Shaping a Minibinder to an Acidobacteriota Transcriptional Repressor

An exposed β-strand offers backbone hydrogen bonds to almost any partner strand, so a binder must find its specificity in the side chains around it. On this target, a transcriptional repressor from Acidobacteriota (possibly a single domain of it), those surroundings mix leucines, valines and aromatic rings with glutamates and arginines. The chemical problem was to cover the nonpolar surface without stranding the charges.

Every structure and outcome described here came from computation, and none was measured in a laboratory.

Target sequence: MTSFRADILAAFREKGIRCTSQRYGVLEYVMKSRSHPTAEQIFQAVNRSDPRASLATIYKNLHVLERAGLIQEMVLESQAVRFEANTKRHHHFVCQRCGRVEDIEWFDVPHLSIRAALGPRTVRGYELVLRGLCNACR

Starting minibinder, 93 residues: GSSLPPPVTIRFRDEDVGILVFFNLEEKGGKYYILVEARKLPRSRKVDASTIERALAKLGESPELVSSSLEEVLEKGLKYYVKLHDAVEEELR

This is the structural model for those sequences.
């Protein structure tokens, strides 16, 4: 098996999560995908190999994985919730033509001090959404 | 780089009151502009669009901010956000 499968199994063991075929399929798809899929896209992918999957079951598995810190949900400009396996701090790029979403490695925004401005309020941080045209849309 | 190349959106996830706050930052004519927007978090049960609309109406301040300084427009944005946060919190009691 590839190191990809080994990484998933190790993550489930480390987090104390039962490895079911649906949970494995969900995490694998999100890890493979660079398109930051929606729950419906994940459902279609998992349902191809396990046709008994329901959208409700997909959401339950997504929440288990999110609580374990293996994936995270994201909302950019739309109301559609997307998911990614990159749980380290990062920013996003969105192509204005085709809507492609790409990860951008974290950098600090100059002159933005959240703790100094927000004081006792519990706002955990910020994220940038950069906009432009991807290589395919230039 | 460490620069902030407009156009860019700075997104804050505020789980305390159940909203997303956006600073839509642009640069034009040597000035920096922020339009502040707010929406409910997708799974929030505390807040809906009408809660946010009432908070914005009570606040009564323009969400359009401008300065020739990036630092200053960001500070104005954060001050606006604080007021919006507190107005939403008051609506929730």
């Amino acid at each position: 098996m590839t190191s990809f499968r080994a990484d998933i199994l190790a993550a489930f063991r480390e987090k104390g999560i039962r490895c079911t075929s649906q949970r494995y399929g969900v995490l694998e798809y999100v890890m493979k995908s660079r398109s930051h899929p929606t729950a419906e896209q994940i459902f279609q992918a998992v349902n191809r190999s396990d046709p008994r999957a329901s959208l409700a079951t997909i959401y339950k598995n997504l929440h288990v994985l999110e609580r374990a810190g293996l994936i995270q949900e994201m909302v950019l400009e739309s109301q559609a919730v997307r998911f990614e396996a990159n749980t380290k701090r990062h920013h996003h790029f969105v192509c204005q033509r085709c809507g492609r979403v790409e990860d951008i490695e974290w950098f600090d925004v100059p002159h933005l001090s959240i703790r100094a401005a927000l004081g006792p309020r519990t706002v955990r941080g910020y994220e940038l959404v950069l906009r432009g045209l991807c290589n395919a849309c230039r | 780089g460490s620069s902030l190349p407009p156009p860019v959106t700075i997104r804050f996830r505020d789980e305390d009151v159940g909203i997303l706050v956006f600073f839509n930052l642009e640069e034009k004519g040597g000035k920096y502009y922020i339009l502040v927007e707010a929406r409910k978090l997708p799974r929030s049960r505390k807040v809906d669009a009408s809660t946010i609309e009432r908070a914005l109406a009570k606040l009564g301040e323009s969400p359009e901010l401008v300065s020739s300084s990036l630092e200053e427009v960001l500070e104005k944005g954060l001050k606006y956000y604080v007021k919006l946060h507190d107005a939403v919190e008051e609506e929730l009691r």

In the starting model, the binder's first strand paired with the target at E127 and V129. Its second helix lay along target H111 to V123, and a loop carrying binder P42 and R43 reached toward target H63 and V81. Each mutant was built from the current lead, initially this design, and compared with it. All changes were made in the binder.

The first mutant was I10R/Y81W. I10, in the pairing strand, had rested against target L112, Y126 and L128, and Y81, in the second helix, against target L118 and V123. Predicted affinity decreased sharply, and the model could not place the binder reliably. A charge among nonpolar groups was a plausible cause, although the larger ring might also have crowded its site.

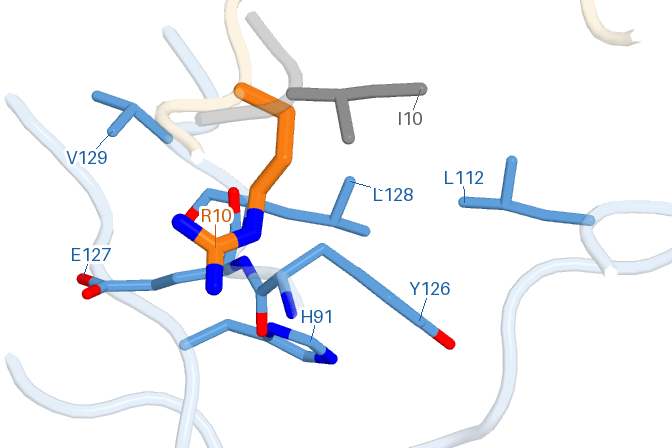
I10R near target L112, Y126 and L128, with the old side chain in gray, the new one in orange and target residues in blue. In every panel, a dashed line is a polar contact in that particular model; the discussion ignores those that don't recur across predictions.

In G1P/L4Y/Y81I/V82E, G1 had no lasting partner, L4 had touched target V109 and L128, Y81 had covered target L118 and V123, and V82 had grazed target A117, L118 and R121. The mutant ranked about the same and was not kept. I81 only brushed target V123, and the other new residues made no persistent contact. Gains elsewhere, including a backbone hydrogen bond from binder P7 to target R131, may have offset the losses.

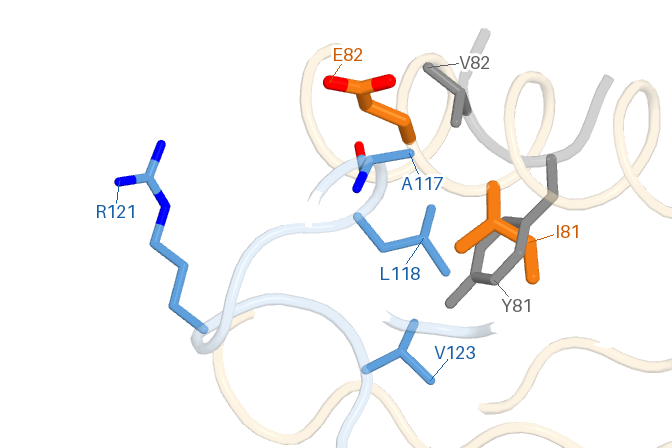
V82E and Y81I beside target A117, L118, R121 and V123.

R39F/R43F replaced two arginines. R39, in the third strand, had hydrogen-bonded to the backbone of target E77, while R43 had hydrogen-bonded to target H63 and formed salt bridges with target E66 and E73. Predicted binding was stronger, and this became the current lead. F39 lay against target Q79, and F43 settled among target L62, H63, E66 and F83. Burying a ring there probably repaid the loss of salt bridges, which must compete with water, but neither change was tested alone.

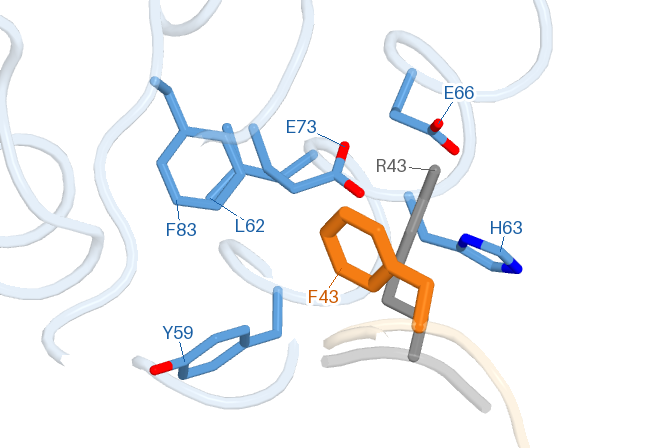
R43F among target L62, H63, E66, E73 and F83.

Next came P7Q/F12Y/T51I. P7 had skimmed target L130 and R131, F12 had nestled against target I114, V123 and Y126, and T51, in the first helix, had no regular partner. Predicted affinity was essentially unchanged, so the lead stood. Q7 leaned on target R131 and formed a backbone hydrogen bond with it, but Y12 retained only target Y126, and binder L4 and V8 slipped off target L128. The gains and losses appeared to cancel.

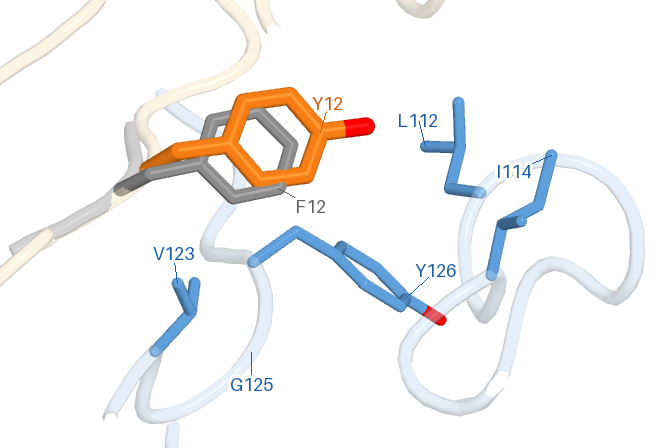
F12Y near target I114, V123 and Y126.

P7I/V8I/F12N altered the lightly engaged P7, the same F12, and V8, which had covered target L128 and L130. The combination was predicted to weaken binding greatly and gave no dependable complex. Asparagine, small and polar, seemed a poor substitute for a ring in a nonpolar site, though the isoleucines could have contributed.

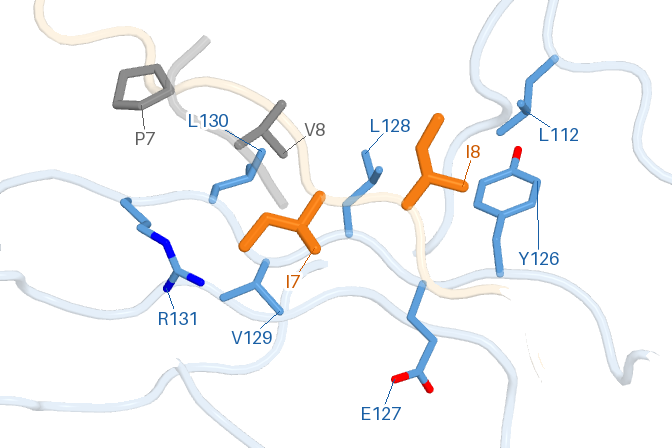
V8I and P7I along target L128 to R131.

F12Y/P42L paired the tyrosine with a change at P42, a loop residue that had touched target E73 and V81. This mutant ranked far worse, with no trustworthy binding geometry. Because Y12 had been tolerated earlier, suspicion fell on the leucine or on the pairing, but the contacts supplied no explanation.

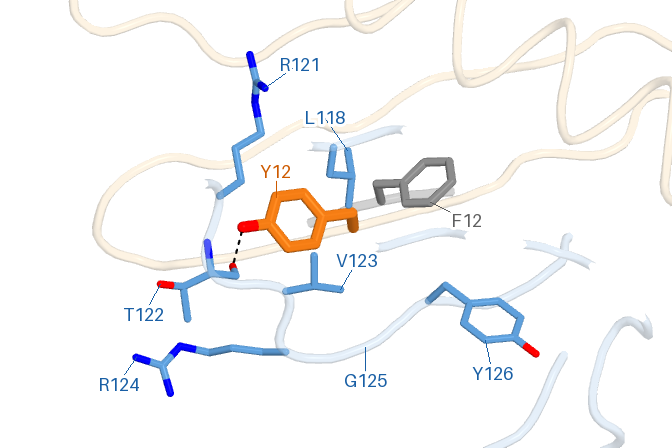
F12Y beside target V123, G125 and Y126.

P7Q/F12Y/P42L/L78K revisited three of these changes and added one at L78, a second-helix residue that had rested on target L112 and A117. Predicted affinity increased, and all four were carried forward. Q7 again bonded to the backbone of target R131. Y12 hydrogen-bonded to the backbone of target L112 while contacting target I114 and Y126, and L42 reached target Y59 and F83. K78 lay across target L112 and I114 and hydrogen-bonded to the backbone of target H111 and S113.

Lysine probably suited this spot because its hydrocarbon stem could cover nonpolar surface while its amine reached carbonyl oxygens. Yet the mutant differed from the preceding one by both P7Q and L78K, so neither could claim the reversal. The worth of a change evidently depended on its company.

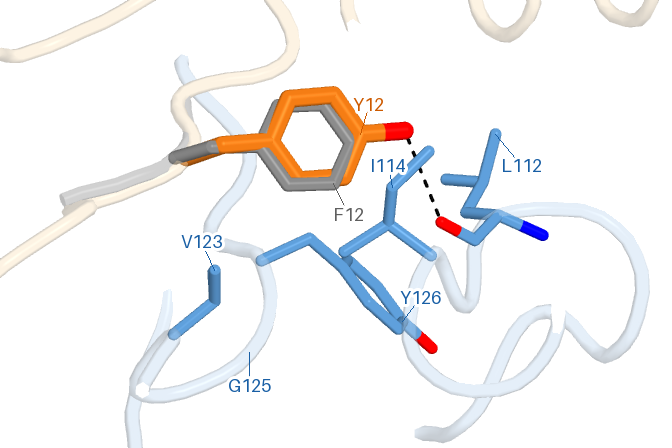
F12Y among target L112, I114 and Y126.

In the new lead, F22 of the second strand touched target V75, and F39 touched target S78. With F22Y/F39I, predicted binding was much weaker and the binder's placement became uncertain. An unsatisfied hydroxyl or the loss of a flat ring might have been responsible, but these modest contacts hardly explained so large an effect.

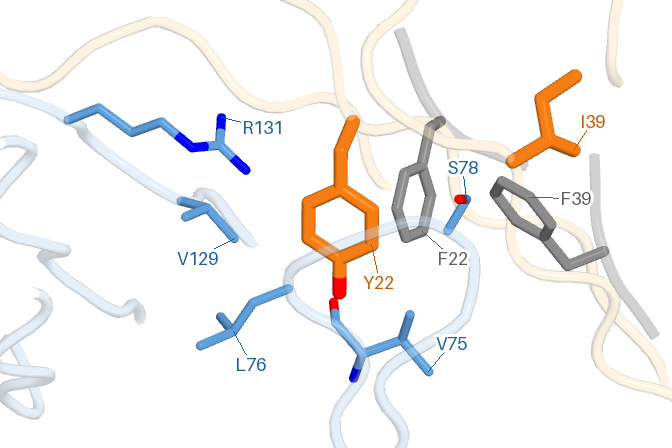
F22Y and F39I near target V75, L76 and S78.

D14Y/L20Y/F43K changed D14, which had lain against target V123, L20, which had met target V75, and F43, seated by target L62 and F83. It ranked far below the lead and yielded no convincing complex. Lysine removed the aromatic packing at position 43, a likely cost, and two bulky tyrosines may have added crowding.

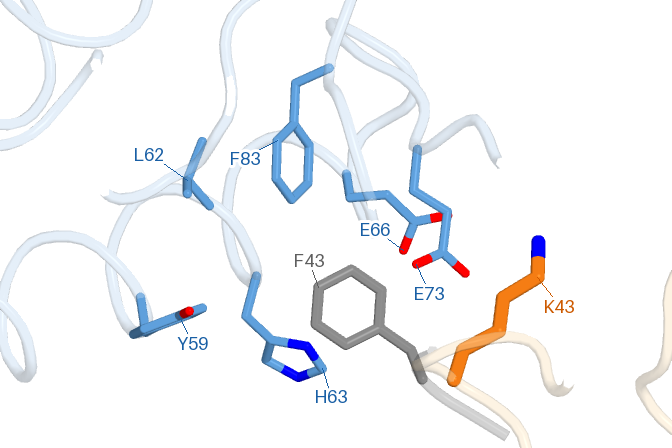
F43K beside target L62, H63, E66 and F83.

L4K/L20D/L41K turned three leucines into charged residues. L4 had by now only grazed target Q96 and L133, L20 had contacted target V75, and L41, in the loop, had brushed target E73. The set was predicted to strengthen binding and became the current lead. K41 formed a salt bridge with target E73, as did binder R11, while binder R13 gained a hydrogen bond to that glutamate's backbone and lost a salt bridge to target E66. Better charge pairing was the likely benefit. K4 had no stable partner, and D20 sat near the like charge of target E73, so it may merely have been tolerated.

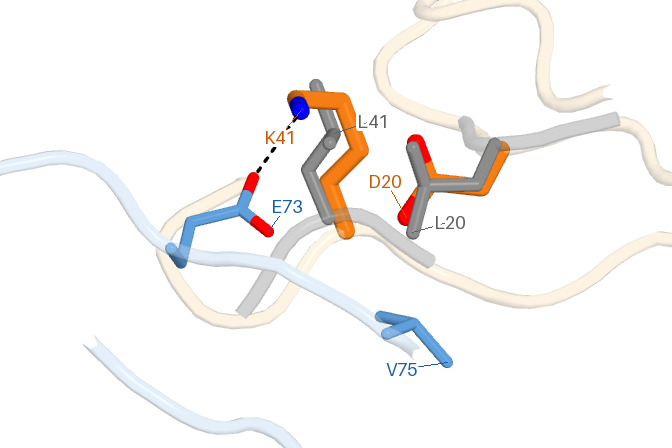
L20D and L41K near target E73 and V75.

In D16G/F39W/L74A/Y81D, the loop residue D16 had touched target R121 and hydrogen-bonded to target T122, while F39 no longer had a consistent partner. In the second helix, L74 had covered target L112, and Y81 target I114 and L118. Predicted affinity fell steeply, leaving no reliable arrangement. Shrinking one nonpolar side chain and making another acidic plausibly undermined the helix contact.

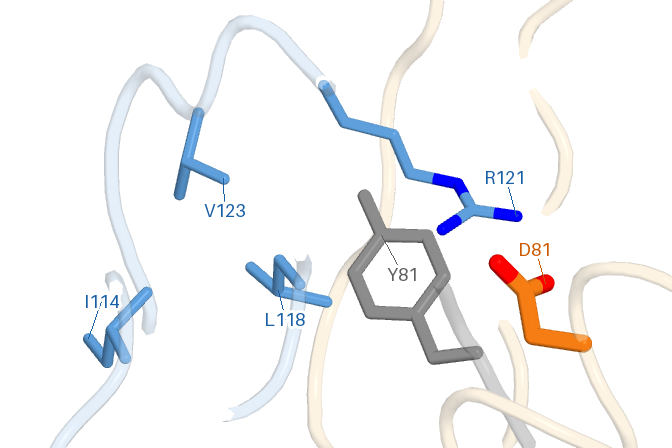
Y81D near target I114, L118 and V123.

Q7G/R11D/D14Q concerned the pairing strand. Q7 had bonded to the backbone of target R131, R11 had formed salt bridges with target E73 and E127, and D14 had skimmed target T122 and V123. The mutant ranked much worse and could not be positioned with confidence. Aspartate in place of a cation serving two glutamates probably caused repulsion, and glycine may have loosened the strand.

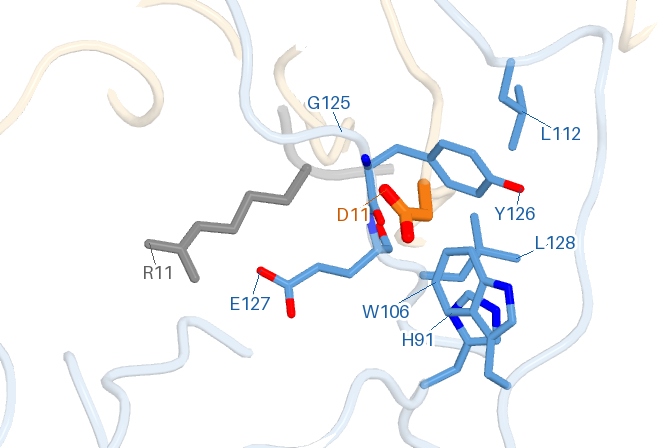
R11D beside target Y126, E127 and L128.

R13Y/F39L/L42M/F43H changed R13, also salt-bridged to target E73 and E127, and the unengaged F39. It further replaced L42, which had touched target Y59, V81 and F83, and F43, which had touched target L62, H63, E66 and F83. Predicted binding was weaker. Y13 made backbone hydrogen bonds with target R124 and G125 and a hydrogen bond to target E127, and L39 found target S78. However, M42 kept only target F83, and H43 only target H63. The new contacts apparently could not replace the salt bridges and broad loop packing.

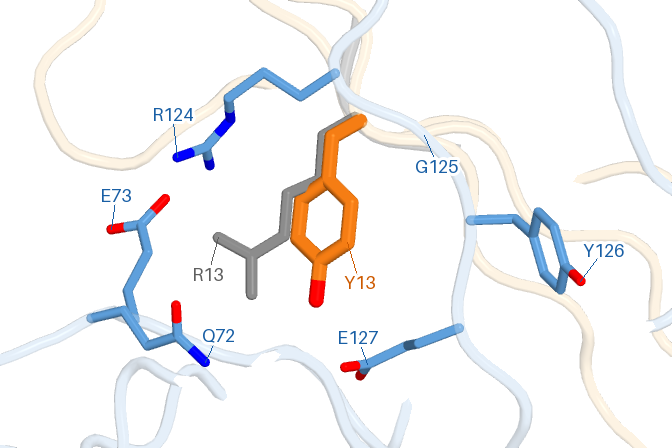
R13Y near target E73 and R124 to E127.

In T9E/D16L/E71S/H85S, T9 had paired with the backbone of target V129 and hydrogen-bonded to target R131, and D16 had bonded to target T122. E71 had grazed target H111, and H85 had rested on target L118. Predicted affinity decreased greatly, with no credible complex. Although glutamate might have attracted target R131, it favors strands less than threonine does, and leucine could not make aspartate's side-chain hydrogen bonds. Either may have mattered.

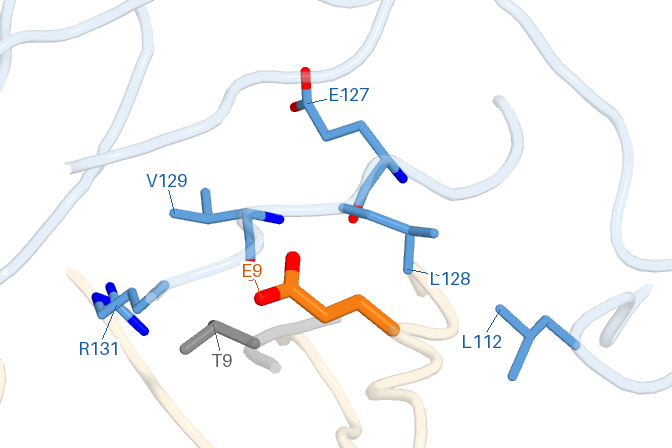
T9E beside target E127, V129 and R131.

V8A/R13N/D16E shortened V8, which had covered target L130, and R13, the partner of two target glutamates, and lengthened D16 beside target T122. These changes were predicted to weaken binding severely, and the binding geometry was left unresolved. Asparagine lacked arginine's reach and charge, one likely cause among the three.

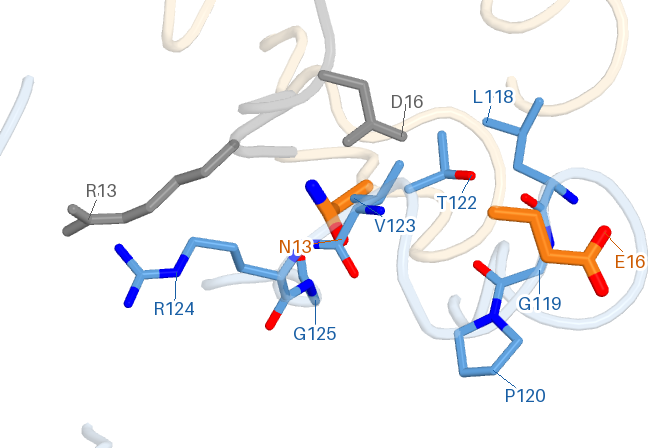
R13N and D16E near target T122, V123 and R124.

F22W/H85Q exchanged the ring on target V75 and the histidine on target L118. It ranked worse. W22 spread over target V75, L76 and E77, but Q85 contacted target R121 instead, and binder V82 also lost target L118. Uncovering that leucine may have cost more than the larger ring gained.

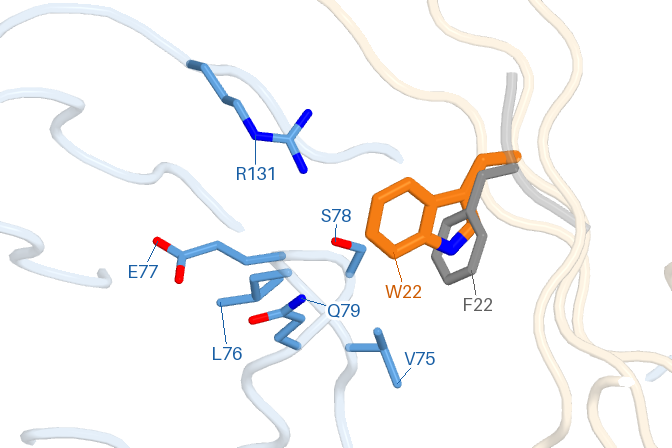
F22W beside target V75, L76 and E77.

Y12F/L42F/L74V involved Y12, hydrogen-bonded to the backbone of target L112, L42, seated against target Y59, V81 and F83, and L74, resting on target L112. Predicted binding was far weaker, and no placement was dependable. Phenylalanine had served at position 12 in earlier leads, so the missing hydroxyl was a doubtful explanation alone. Extra bulk at 42 and shorter reach at 74 were also candidates.

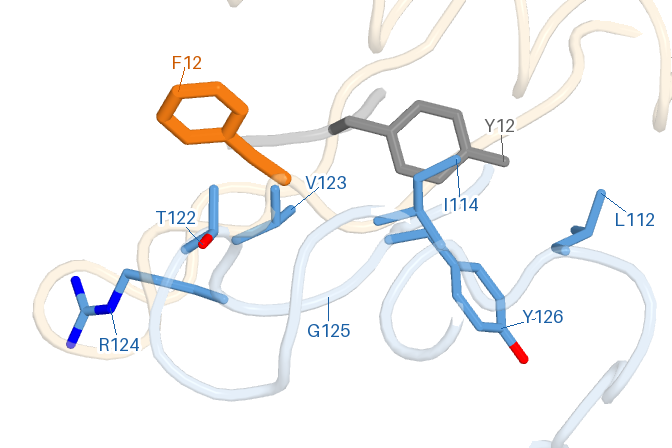
Y12F near target L112, I114 and Y126.

R11F/Y12Q/F39Y/L74E replaced R11 at target E73 and E127, Y12 at target I114 and Y126, the unengaged F39, and L74 at target L112. The mutant ranked far worse, without a reliable model of the complex. It probably suffered from removing a cation near acids while putting polar groups on nonpolar surface.

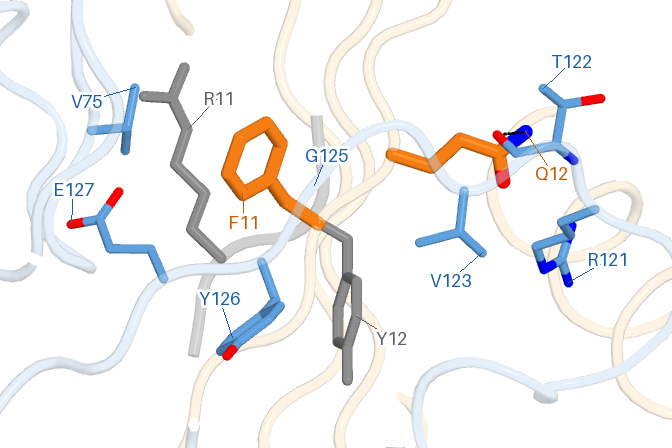
R11F and Y12Q near target V75, Y126 and E127.

F22P/F39R/F43R/K78L changed F22 on target V75, the unengaged F39, F43 by target L62 and F83, and K78, bonded to the backbone of target H111 and S113. Predicted affinity dropped markedly, and the binder had no well-defined position. Three changes restored starting residues, giving up the ring at 43 and the amine at 78. The fourth put proline into a strand and could itself have disturbed the fold.

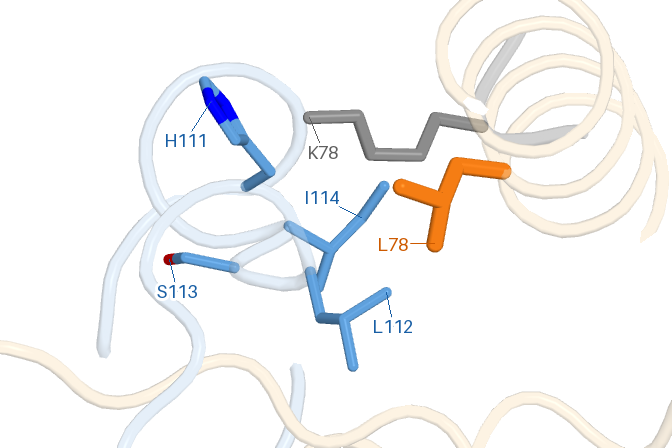
K78L beside target H111, L112, S113 and I114.

The best design overall was therefore the lead produced by L4K/L20D/L41K, which also carried R39F/R43F and P7Q/F12Y/P42L/L78K. It ranked far better than the start, and its interface was modelled with confidence.

Final sequence: GSSKPPQVTIRYRDEDVGIDVFFNLEEKGGKYYILVEAFKKLFSRKVDASTIERALAKLGESPELVSSSLEEVLEKGKKYYVKLHDAVEEELR

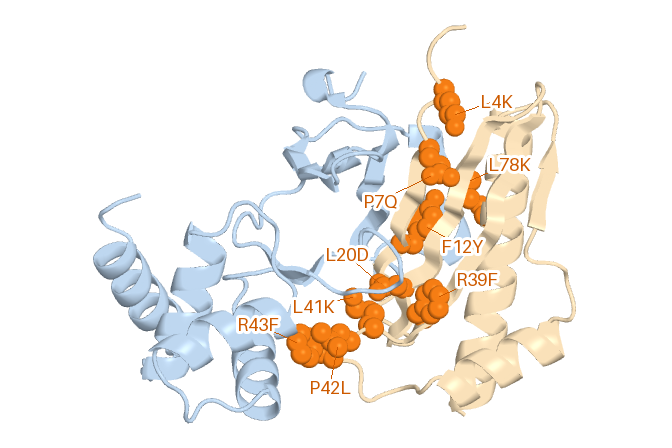
The final complex, with the target in pale blue, the binder in pale orange and side chains that differ from the start as orange spheres.

Because changes always came in groups, the preferences at single positions remain inferences. The predictions favored a binder strand, positions 7 to 13, paired with target R124 to R131. It carried nonpolar V8 and I10 against target L130, L112 and L128, a hydrogen-bonding T9 by target R131, and an aromatic ring at 12 against target I114 and Y126. Long cations at binder positions 11, 13 and 41 answered target E73, with the first two also reaching target E127, and binder D16 bonded to target T122.

On the flanks, the predictions favored binder L42 and F43 over the patch around target Y59, L62 and F83, and F22 on target V75. In the second helix, binder L74, Y81, V82 and H85 covered target L112, I114, A117 and L118, while K78 reached the target backbone. Positions 4 and 39 ended without persistent contacts. The combinations to avoid were those that put charged or small polar groups at binder positions 10, 12 or 74, removed the arginine at 11 or 13, gave up the phenylalanine at 43, or placed proline in the second strand.